# Substitutions in a nanobody modelled against a Methanohalobium OB-fold protein

The target was a Methanohalobium nucleic acid binding protein of the OB-fold tRNA/helicase type, or possibly one domain of it.

Target sequence: MAFSLALISYSLFSIDDESGYVVGNVTAVNEKGDKFAVTIEDAEGYYEDEIGNQAGFGVENFTIVETEIVMGKKLKVTYTEIDGKVSAIRIEKYGN

Starting nanobody, numbered sequentially rather than by an antibody scheme: QVQLVESGGGLVQPGGSLRLSCAASGFTISTYRMGWYRQAPGKQRELVARFLKGGSIKYADSVKGRFTISGDNAKNTVYLQMNSLKPEDTAVYYCNARKPDRRRLYYIIVYWGQGTQVTVSS

Structure prediction before any mutation:
């Protein structure tokens, strides 16, 4: 069976391929709620040399959202990159 | 002004070897995540080999032990040594460079080369 786009995104993603994670505080959320940014505090993958800079993420139909995305909240964002576009795979609260 | 130029592709018999080169201009390869991808007719483009943080390397399972990615910062060039070639390695091979885009959030700067054809056939 060919994976659907959601299943392909869900089951074929690898943390070591075109994905990683970022930990940081939310610094922007768009009005629709489908894009947000954090200031990078810790990272693995493409952003590991970007501490202190911003990273932005799209929230997609396949994104597992475990916590609200609100200004100032510290999140762990697991992401993927497909052809230049960065999308969240999983969004979870980081710490307390 | 940015270019990735692949070379070294060609026709080779099964069991043979080829060395692909990817010469970069307009940027420094050490500041990007460099890799090789391939696309066979009618198939999706797939990762072959990519540098990871700390000098680690990710290889596709189908090429492990046969292919080696390397870089020469002085020549601003990345290589793919391909040994023990099989007919299923036939594809266009692409060099690729990726880096976070600090001016366009949620995007990665992505450069692709034009590709070089590798054909493994008797």
């Amino acid at each position: 069976m060919a994976f659907s786009l959601a299943l392909i995104s869900y089951s074929l993603f690898s943390i070591d391929d075109e994905s990683g994670y970022v930990v940081g505080n939310v610094t922007a959320v768009n009005e629709k709620g489908d894009k947000f940014a954090v200031t990078i505090e810790d990272a693995e993958g493409y952003y590991e040399d970007e501490i202190g800079n911003q990273a932005g993420f799209g929230v997609e139909n396949f994104t597992i959202v475990e916590t609200e995305i609100v200004m100032g909240k510290k999140l762990k964002v697991t992401y993927t990159e497909i052809d230049g576009k960065v999308s969240a795979i999983r969004i979870e609260k980081y710490g307390n | 002004q940015v270019q990735l130029v692949e070379s070294g592709g060609g026709l080779v018999q099964p069991g043979g070897s080829l060395r692909l080169s990817c010469a970069a201009s307009g940027f420094t390869i050490s500041t990007y995540r460099m890799g090789w991808y391939r696309q066979a007719p009618g198939k999706q483009r797939e990762l072959v080999a990519r540098f990871l943080k700390g000098g680690s390397i990710k290889y596709a399972d189908s090429v492990k032990g046969r292919f080696t990615i390397s870089g020469d910062n002085a020549k601003n060039t990345v290589y793919l040594q391909m040994n023990s070639l099989k007919p299923e390695d036939t594809a266009v091979y692409y060099c690729n460079a990726r880096k976070p885009d600090r001016r366009r959030l949620y995007y990665i700067i992505v450069y692709w080369g034009q590709g070089t054809q590798v054909t493994v056939s008797s």

All structures and binding effects were computed rather than measured.

## Aspartate in place of Arg33

With aspartate in place of Arg33 in CDR1, predicted binding showed no clear change. The arginine had hydrogen-bonded to the backbone of target Gly45, rested against Tyr46 and formed a salt bridge with Glu48. Aspartate kept only the Tyr46 contact, suggesting that the polar interactions brought little net benefit. Arg33 was retained.

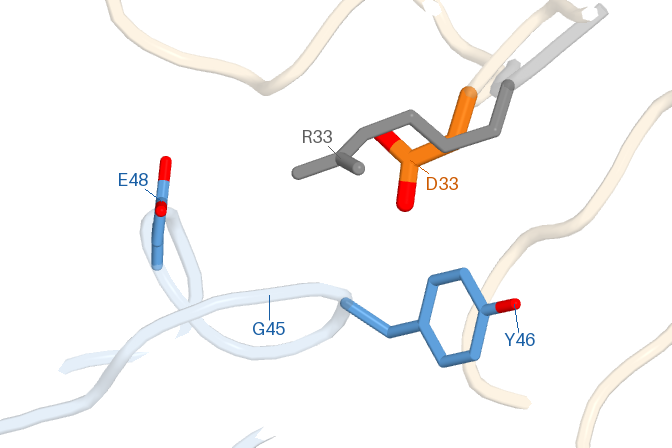
Aspartate (orange) in place of Arg33 (gray), with target Gly45, Tyr46 and Glu48 in blue. Throughout, dashed lines are the polar contacts of just the one model drawn; the text goes by what most predictions agree on, which may be fewer bonds.

## Tyrosine in place of Pro100

Engineering tyrosine in place of Pro100 in CDR3 gave the target a tighter predicted partner. Proline had lain against target Tyr46, Tyr47 and Glu50. Tyrosine preserved these contacts, reached Asn53 and hydrogen-bonded to the Gln54 backbone, while its own backbone bonded to Tyr46. The longer, polar-tipped ring probably filled the site better, although the pose also shifted, turning binder Arg33 and Lys53 from target Glu48 toward Asp49. The substitution was carried forward.

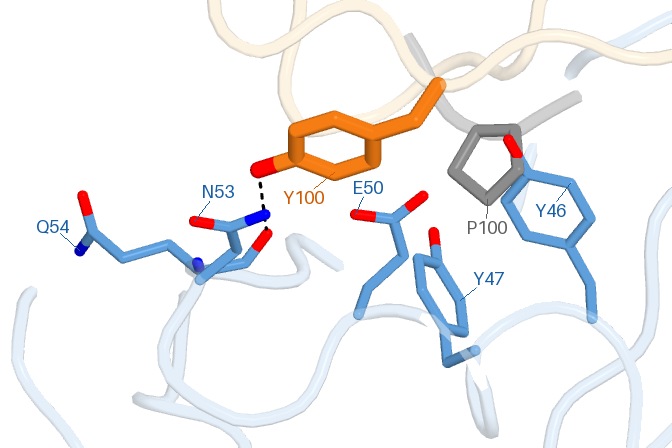
Tyrosine in place of Pro100, with target Tyr46, Tyr47, Glu50, Asn53 and Gln54.

## Threonine in place of Leu105

Carrying threonine in place of Leu105 in CDR3, the binder was greatly impaired in predicted binding relative to the best design so far. Leucine had leaned on target Gln54 and paired its backbone with Gly56, whereas the variant could not be placed reliably. A short, polar, β-branched side chain may have supported this strand pairing poorly. Leucine stayed.

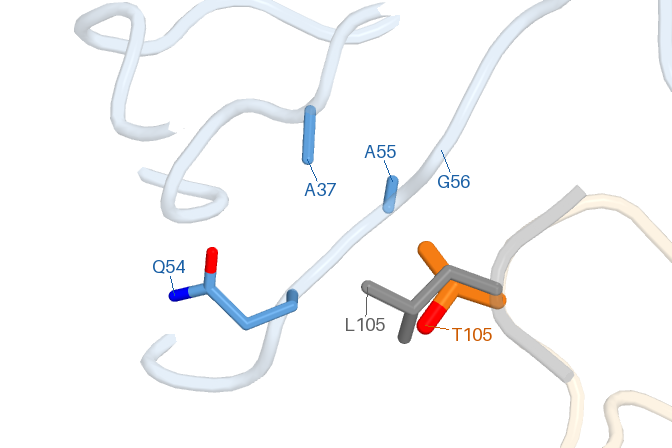
Threonine in place of Leu105, with target Ala37, Gln54, Ala55 and Gly56.

## Lysine in place of Ile108

Modelled binding moved sharply downward with lysine in place of Ile108 in CDR3. Isoleucine had nestled among target Tyr46, Tyr47 and Val86, its backbone bonded to that of Gly84. No dependable binding geometry emerged for lysine, plausibly because burying a charge in this hydrophobic patch was costly. The substitution was discarded.

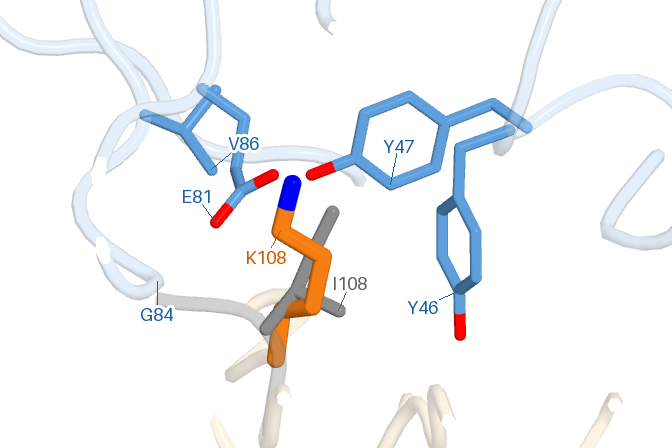
Lysine in place of Ile108, overlaid on the earlier pose, with target Tyr46, Tyr47, Glu81, Gly84 and Val86.

## Serine in place of Tyr107

Predicted binding deteriorated with serine in place of Tyr107 in CDR3. The tyrosine had covered target Gly84 and Lys85, while serine made no persistent contact, presumably being too short to reach them. Tyrosine was kept.

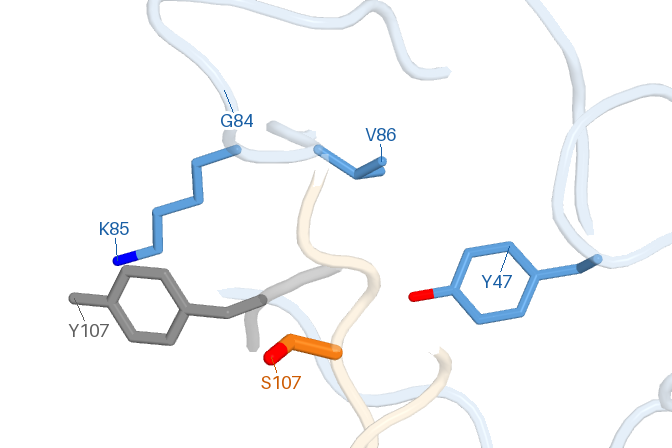
Serine in place of Tyr107, with target Tyr47, Gly84, Lys85 and Val86.

## Phenylalanine in place of Tyr100

For phenylalanine in place of Tyr100, the direction of predicted binding was downward. The ring still met target Tyr47 and Glu50, but lost Tyr46, Asn53 and the hydrogen bond to the Gln54 backbone. New salt bridges from binder Lys53 and Arg102 did not compensate. Since only the hydroxyl had been removed, it probably helped anchor the ring. Tyr100 remained.

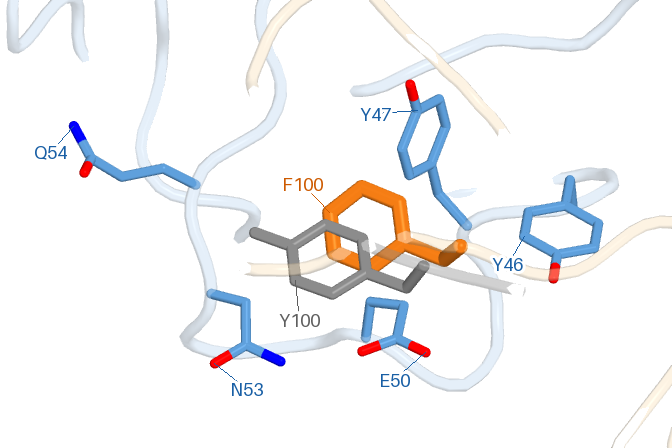
Phenylalanine in place of Tyr100, with target Tyr46, Tyr47, Glu50, Asn53 and Gln54.

## Histidine in place of Arg102

Introducing histidine in place of Arg102 in CDR3 made the nanobody a looser predicted partner. Arginine had only grazed target Asn53, and histidine held no lasting contact, so direct interactions explained little of the decline. The substitution was not adopted.

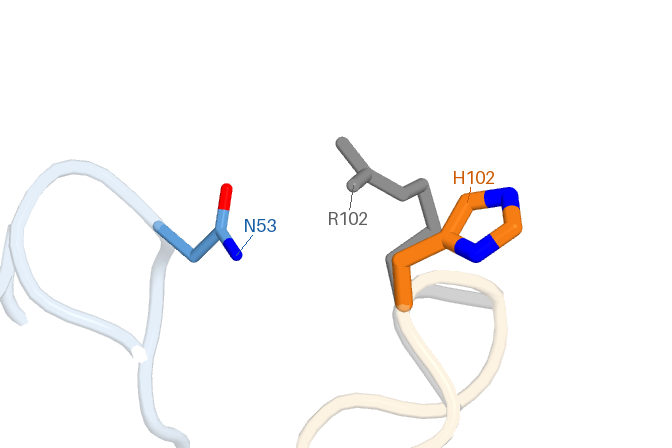
Histidine in place of Arg102, with target Asn53.

## Glutamate in place of Arg102

Bearing glutamate in place of Arg102, the binder was severely impaired in computed binding. The marginal contact with target Asn53 gave way to a complex too uncertain to interpret. Charge reversal cost more than the largely neutral histidine, suggesting that a positive charge suited the acidic target loop around Glu50. Arginine again stayed.

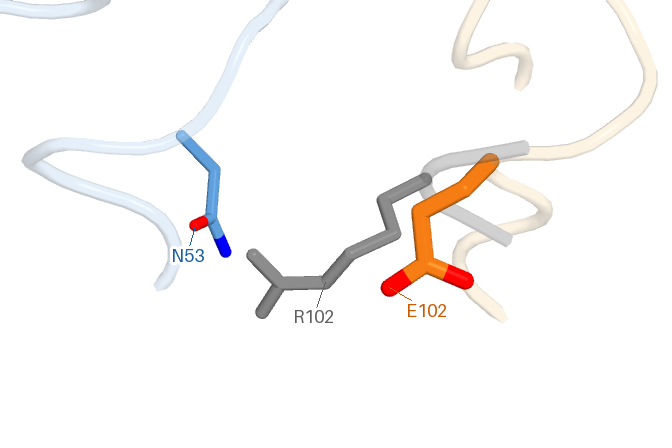
Glutamate in place of Arg102, with target Asn53.

## Threonine in place of Tyr100

According to the model, binding fell with threonine in place of Tyr100. Threonine touched and hydrogen-bonded to target Tyr46 but relinquished Tyr47, Glu50, Asn53 and Gln54. A hydroxyl without the ring's reach was apparently insufficient, and tyrosine was retained.

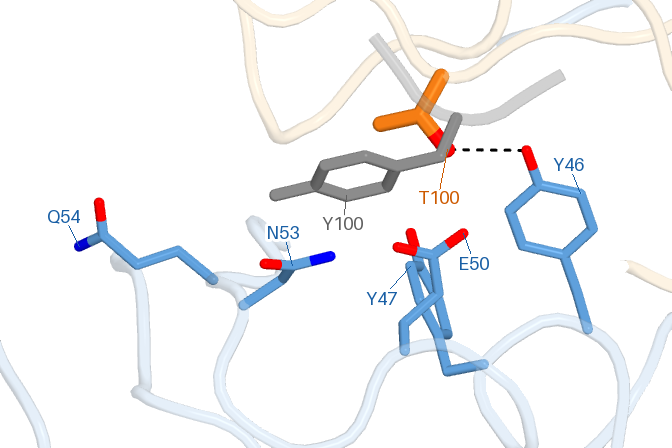
Threonine in place of Tyr100, with target Tyr46, Tyr47, Glu50, Asn53 and Gln54.

## Tyrosine in place of Arg98 and phenylalanine in place of Tyr106

Predicted binding improved greatly with tyrosine in place of Arg98 and phenylalanine in place of Tyr106, both in CDR3. Position 98 remained against target Tyr46 but lost its salt bridge to Glu81. Binder Phe106 preserved the packing against target Lys35, Gly56 and Phe57 and the backbone pairing with Val86.

The pose shifted, bringing binder Val110 onto target Tyr46 and Glu81, while binder Arg33 lost contacts with target Tyr46 and Asp49. Better nonpolar packing may have contributed, but this step could not separate the two substitutions. Both entered the best design so far.

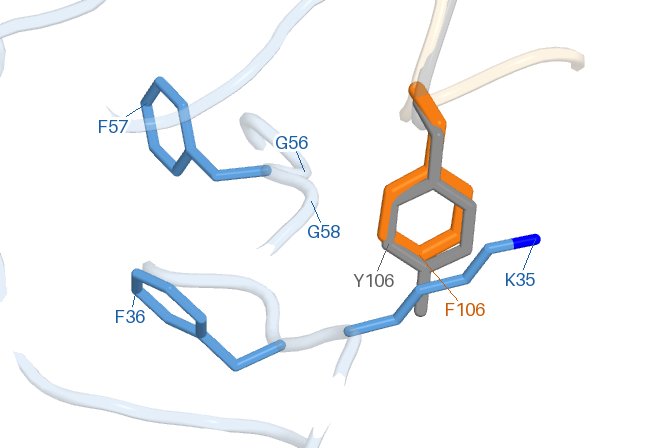
Phenylalanine in place of Tyr106, with target Lys35, Phe36, Gly56, Phe57 and Gly58.

## Glutamine in place of Phe106

For glutamine in place of Phe106, the predicted change in binding was steeply downward. Glutamine merely brushed target Lys35, Gly56 and Phe57 and lost the backbone bond to Val86, while binder Tyr107 left target Gly84. An aromatic ring probably both covered this surface and held the backbone in register. Phenylalanine was kept.

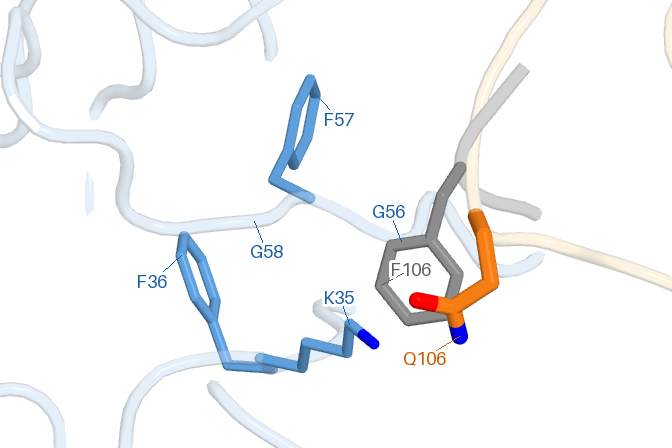
Glutamine in place of Phe106, with target Lys35, Phe36, Gly56, Phe57 and Gly58.

## Arginine in place of Tyr100

Putting arginine in place of Tyr100 left the target with a looser predicted partner. Arginine maintained the contacts with target Tyr47, Glu50 and the Gln54 backbone and added a salt bridge to Glu50. However, the Asn53 contact disappeared, as did the backbone bond between binder Leu105 and target Gly56. These losses may have outweighed the new charge pair, and tyrosine stayed.

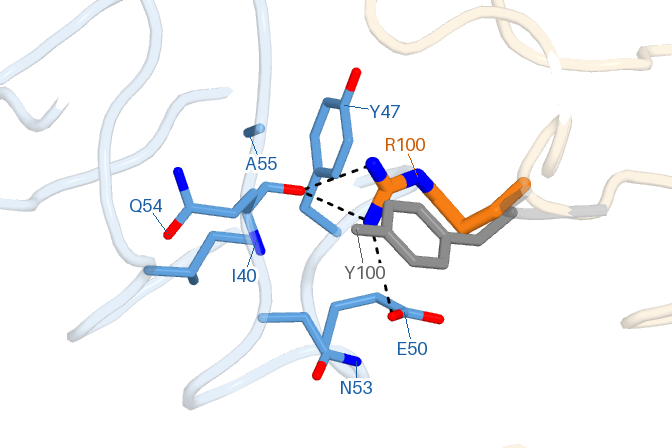
Arginine in place of Tyr100, with target Tyr47, Glu50, Asn53 and Gln54.

## Lysine in place of Arg50

Carrying lysine in place of Arg50 in CDR2, the binder surpassed the best design so far in predicted binding. Lysine kept the salt bridge to target Glu48, also packed against that residue, and hydrogen-bonded to the Gly45 backbone. Its compact charged tip seemingly fitted this loop better than the broad guanidinium group. Lys50 was carried forward.

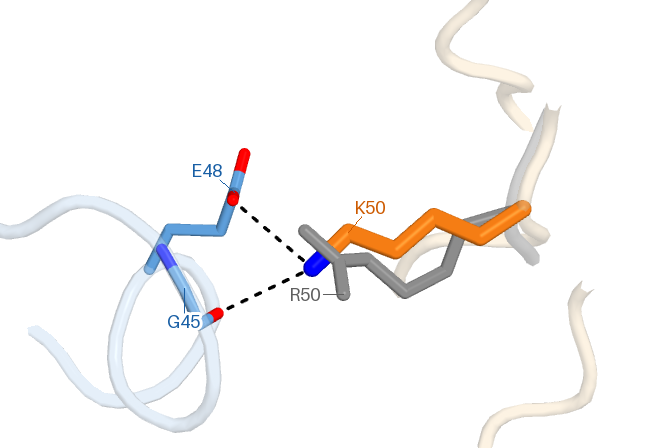
Lysine in place of Arg50, with target Gly45 and Glu48.

## Tryptophan in place of Tyr98

In the model, binding moved downward with tryptophan in place of Tyr98. Both rings rested on target Tyr46, so the contacts left the difference unexplained, although the larger indole may have fitted less easily. Tyrosine remained.

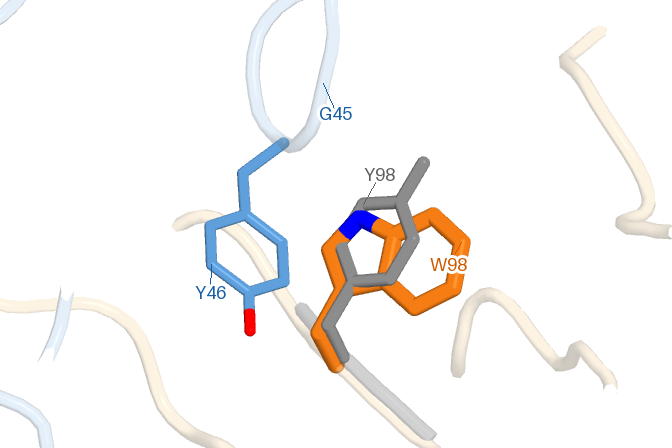
Tryptophan in place of Tyr98, with target Gly45 and Tyr46.

## Methionine in place of Ile108

Computed binding deteriorated severely with methionine in place of Ile108. Methionine still contacted target Tyr46, Tyr47 and Val86, but the backbone bond to Gly84 was lost. Hydrophobicity alone thus seemed insufficient. The β-branched shape of isoleucine, absent from both methionine and lysine, may have steadied the extended backbone. Isoleucine was retained.

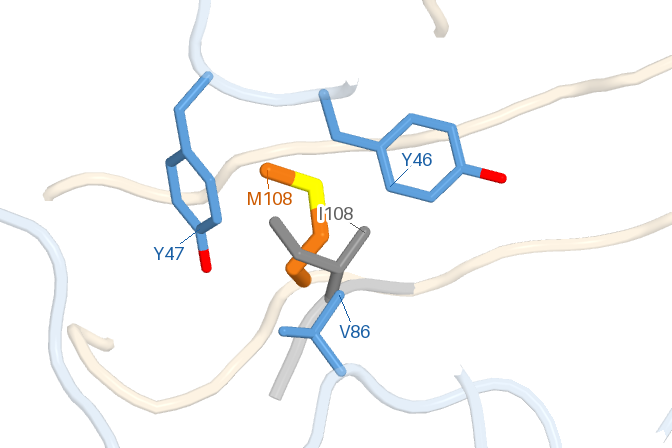
Methionine in place of Ile108, with the earlier binder overlaid on the new pose beside target Tyr46, Tyr47 and Val86.

## Asparagine in place of Lys53

For asparagine in place of Lys53 in CDR2, predicted binding moved clearly in neither direction. Asparagine still lay against target Asp49 and bonded to it through its own backbone, losing only the hydrogen bond to the Asp49 backbone. The lysine's charge therefore appeared dispensable, but the substitution was not carried forward.

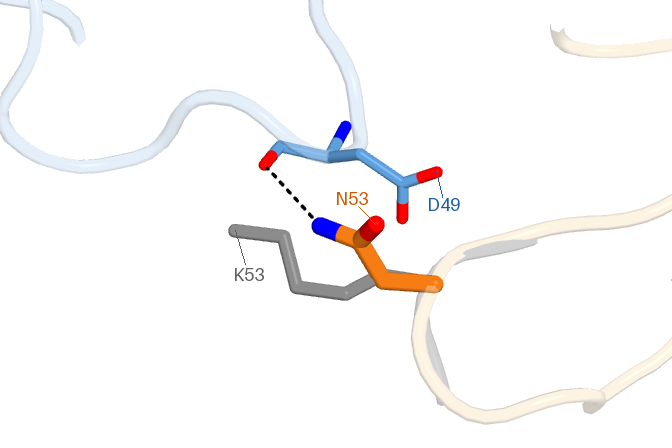
Asparagine in place of Lys53, with target Asp49.

## The resulting design and the target's preferences

The best design overall carried Lys50, Tyr98, Tyr100 and Phe106. It was predicted to bind far better than the starting nanobody, through a confidently modelled interface.

Final sequence: QVQLVESGGGLVQPGGSLRLSCAASGFTISTYRMGWYRQAPGKQRELVAKFLKGGSIKYADSVKGRFTISGDNAKNTVYLQMNSLKPEDTAVYYCNAYKYDRRRLFYIIVYWGQGTQVTVSS

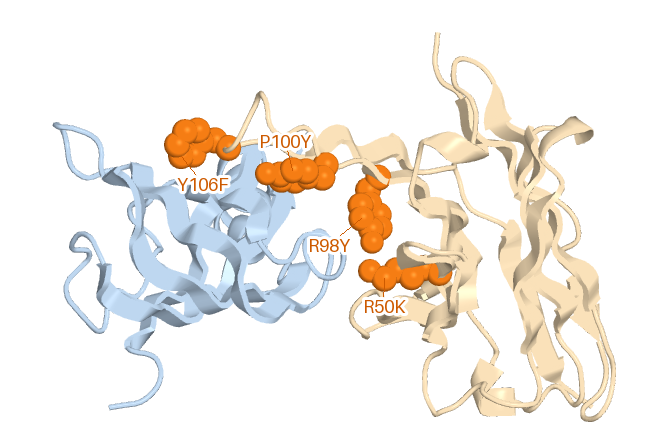
The final complex, with the target pale blue, the binder pale orange and the substituted side chains as orange spheres.

The predictions favored an interface carried by CDR3, with backbone bonds from binder positions 105, 106 and 108 to target Gly56, Val86 and Gly84, respectively. The preferred side chains were leucine at 105, aromatic rings at 106 and 107, and isoleucine at 108. At 100, tyrosine outperformed every alternative tried, apparently by combining a ring with a hydroxyl that reached the target backbone. Tyrosine at 98 was favored together with Phe106, and over tryptophan.

Near the target's acidic loop, the predictions favored lysine at binder position 50 and arginine at 102, whereas 33 and 53 each tolerated the substitution tried. They argued against small or polar aliphatic replacements at 105 to 107, flexible unbranched chains at 108, negative charge at 102, and salt bridges gained at the expense of backbone pairing.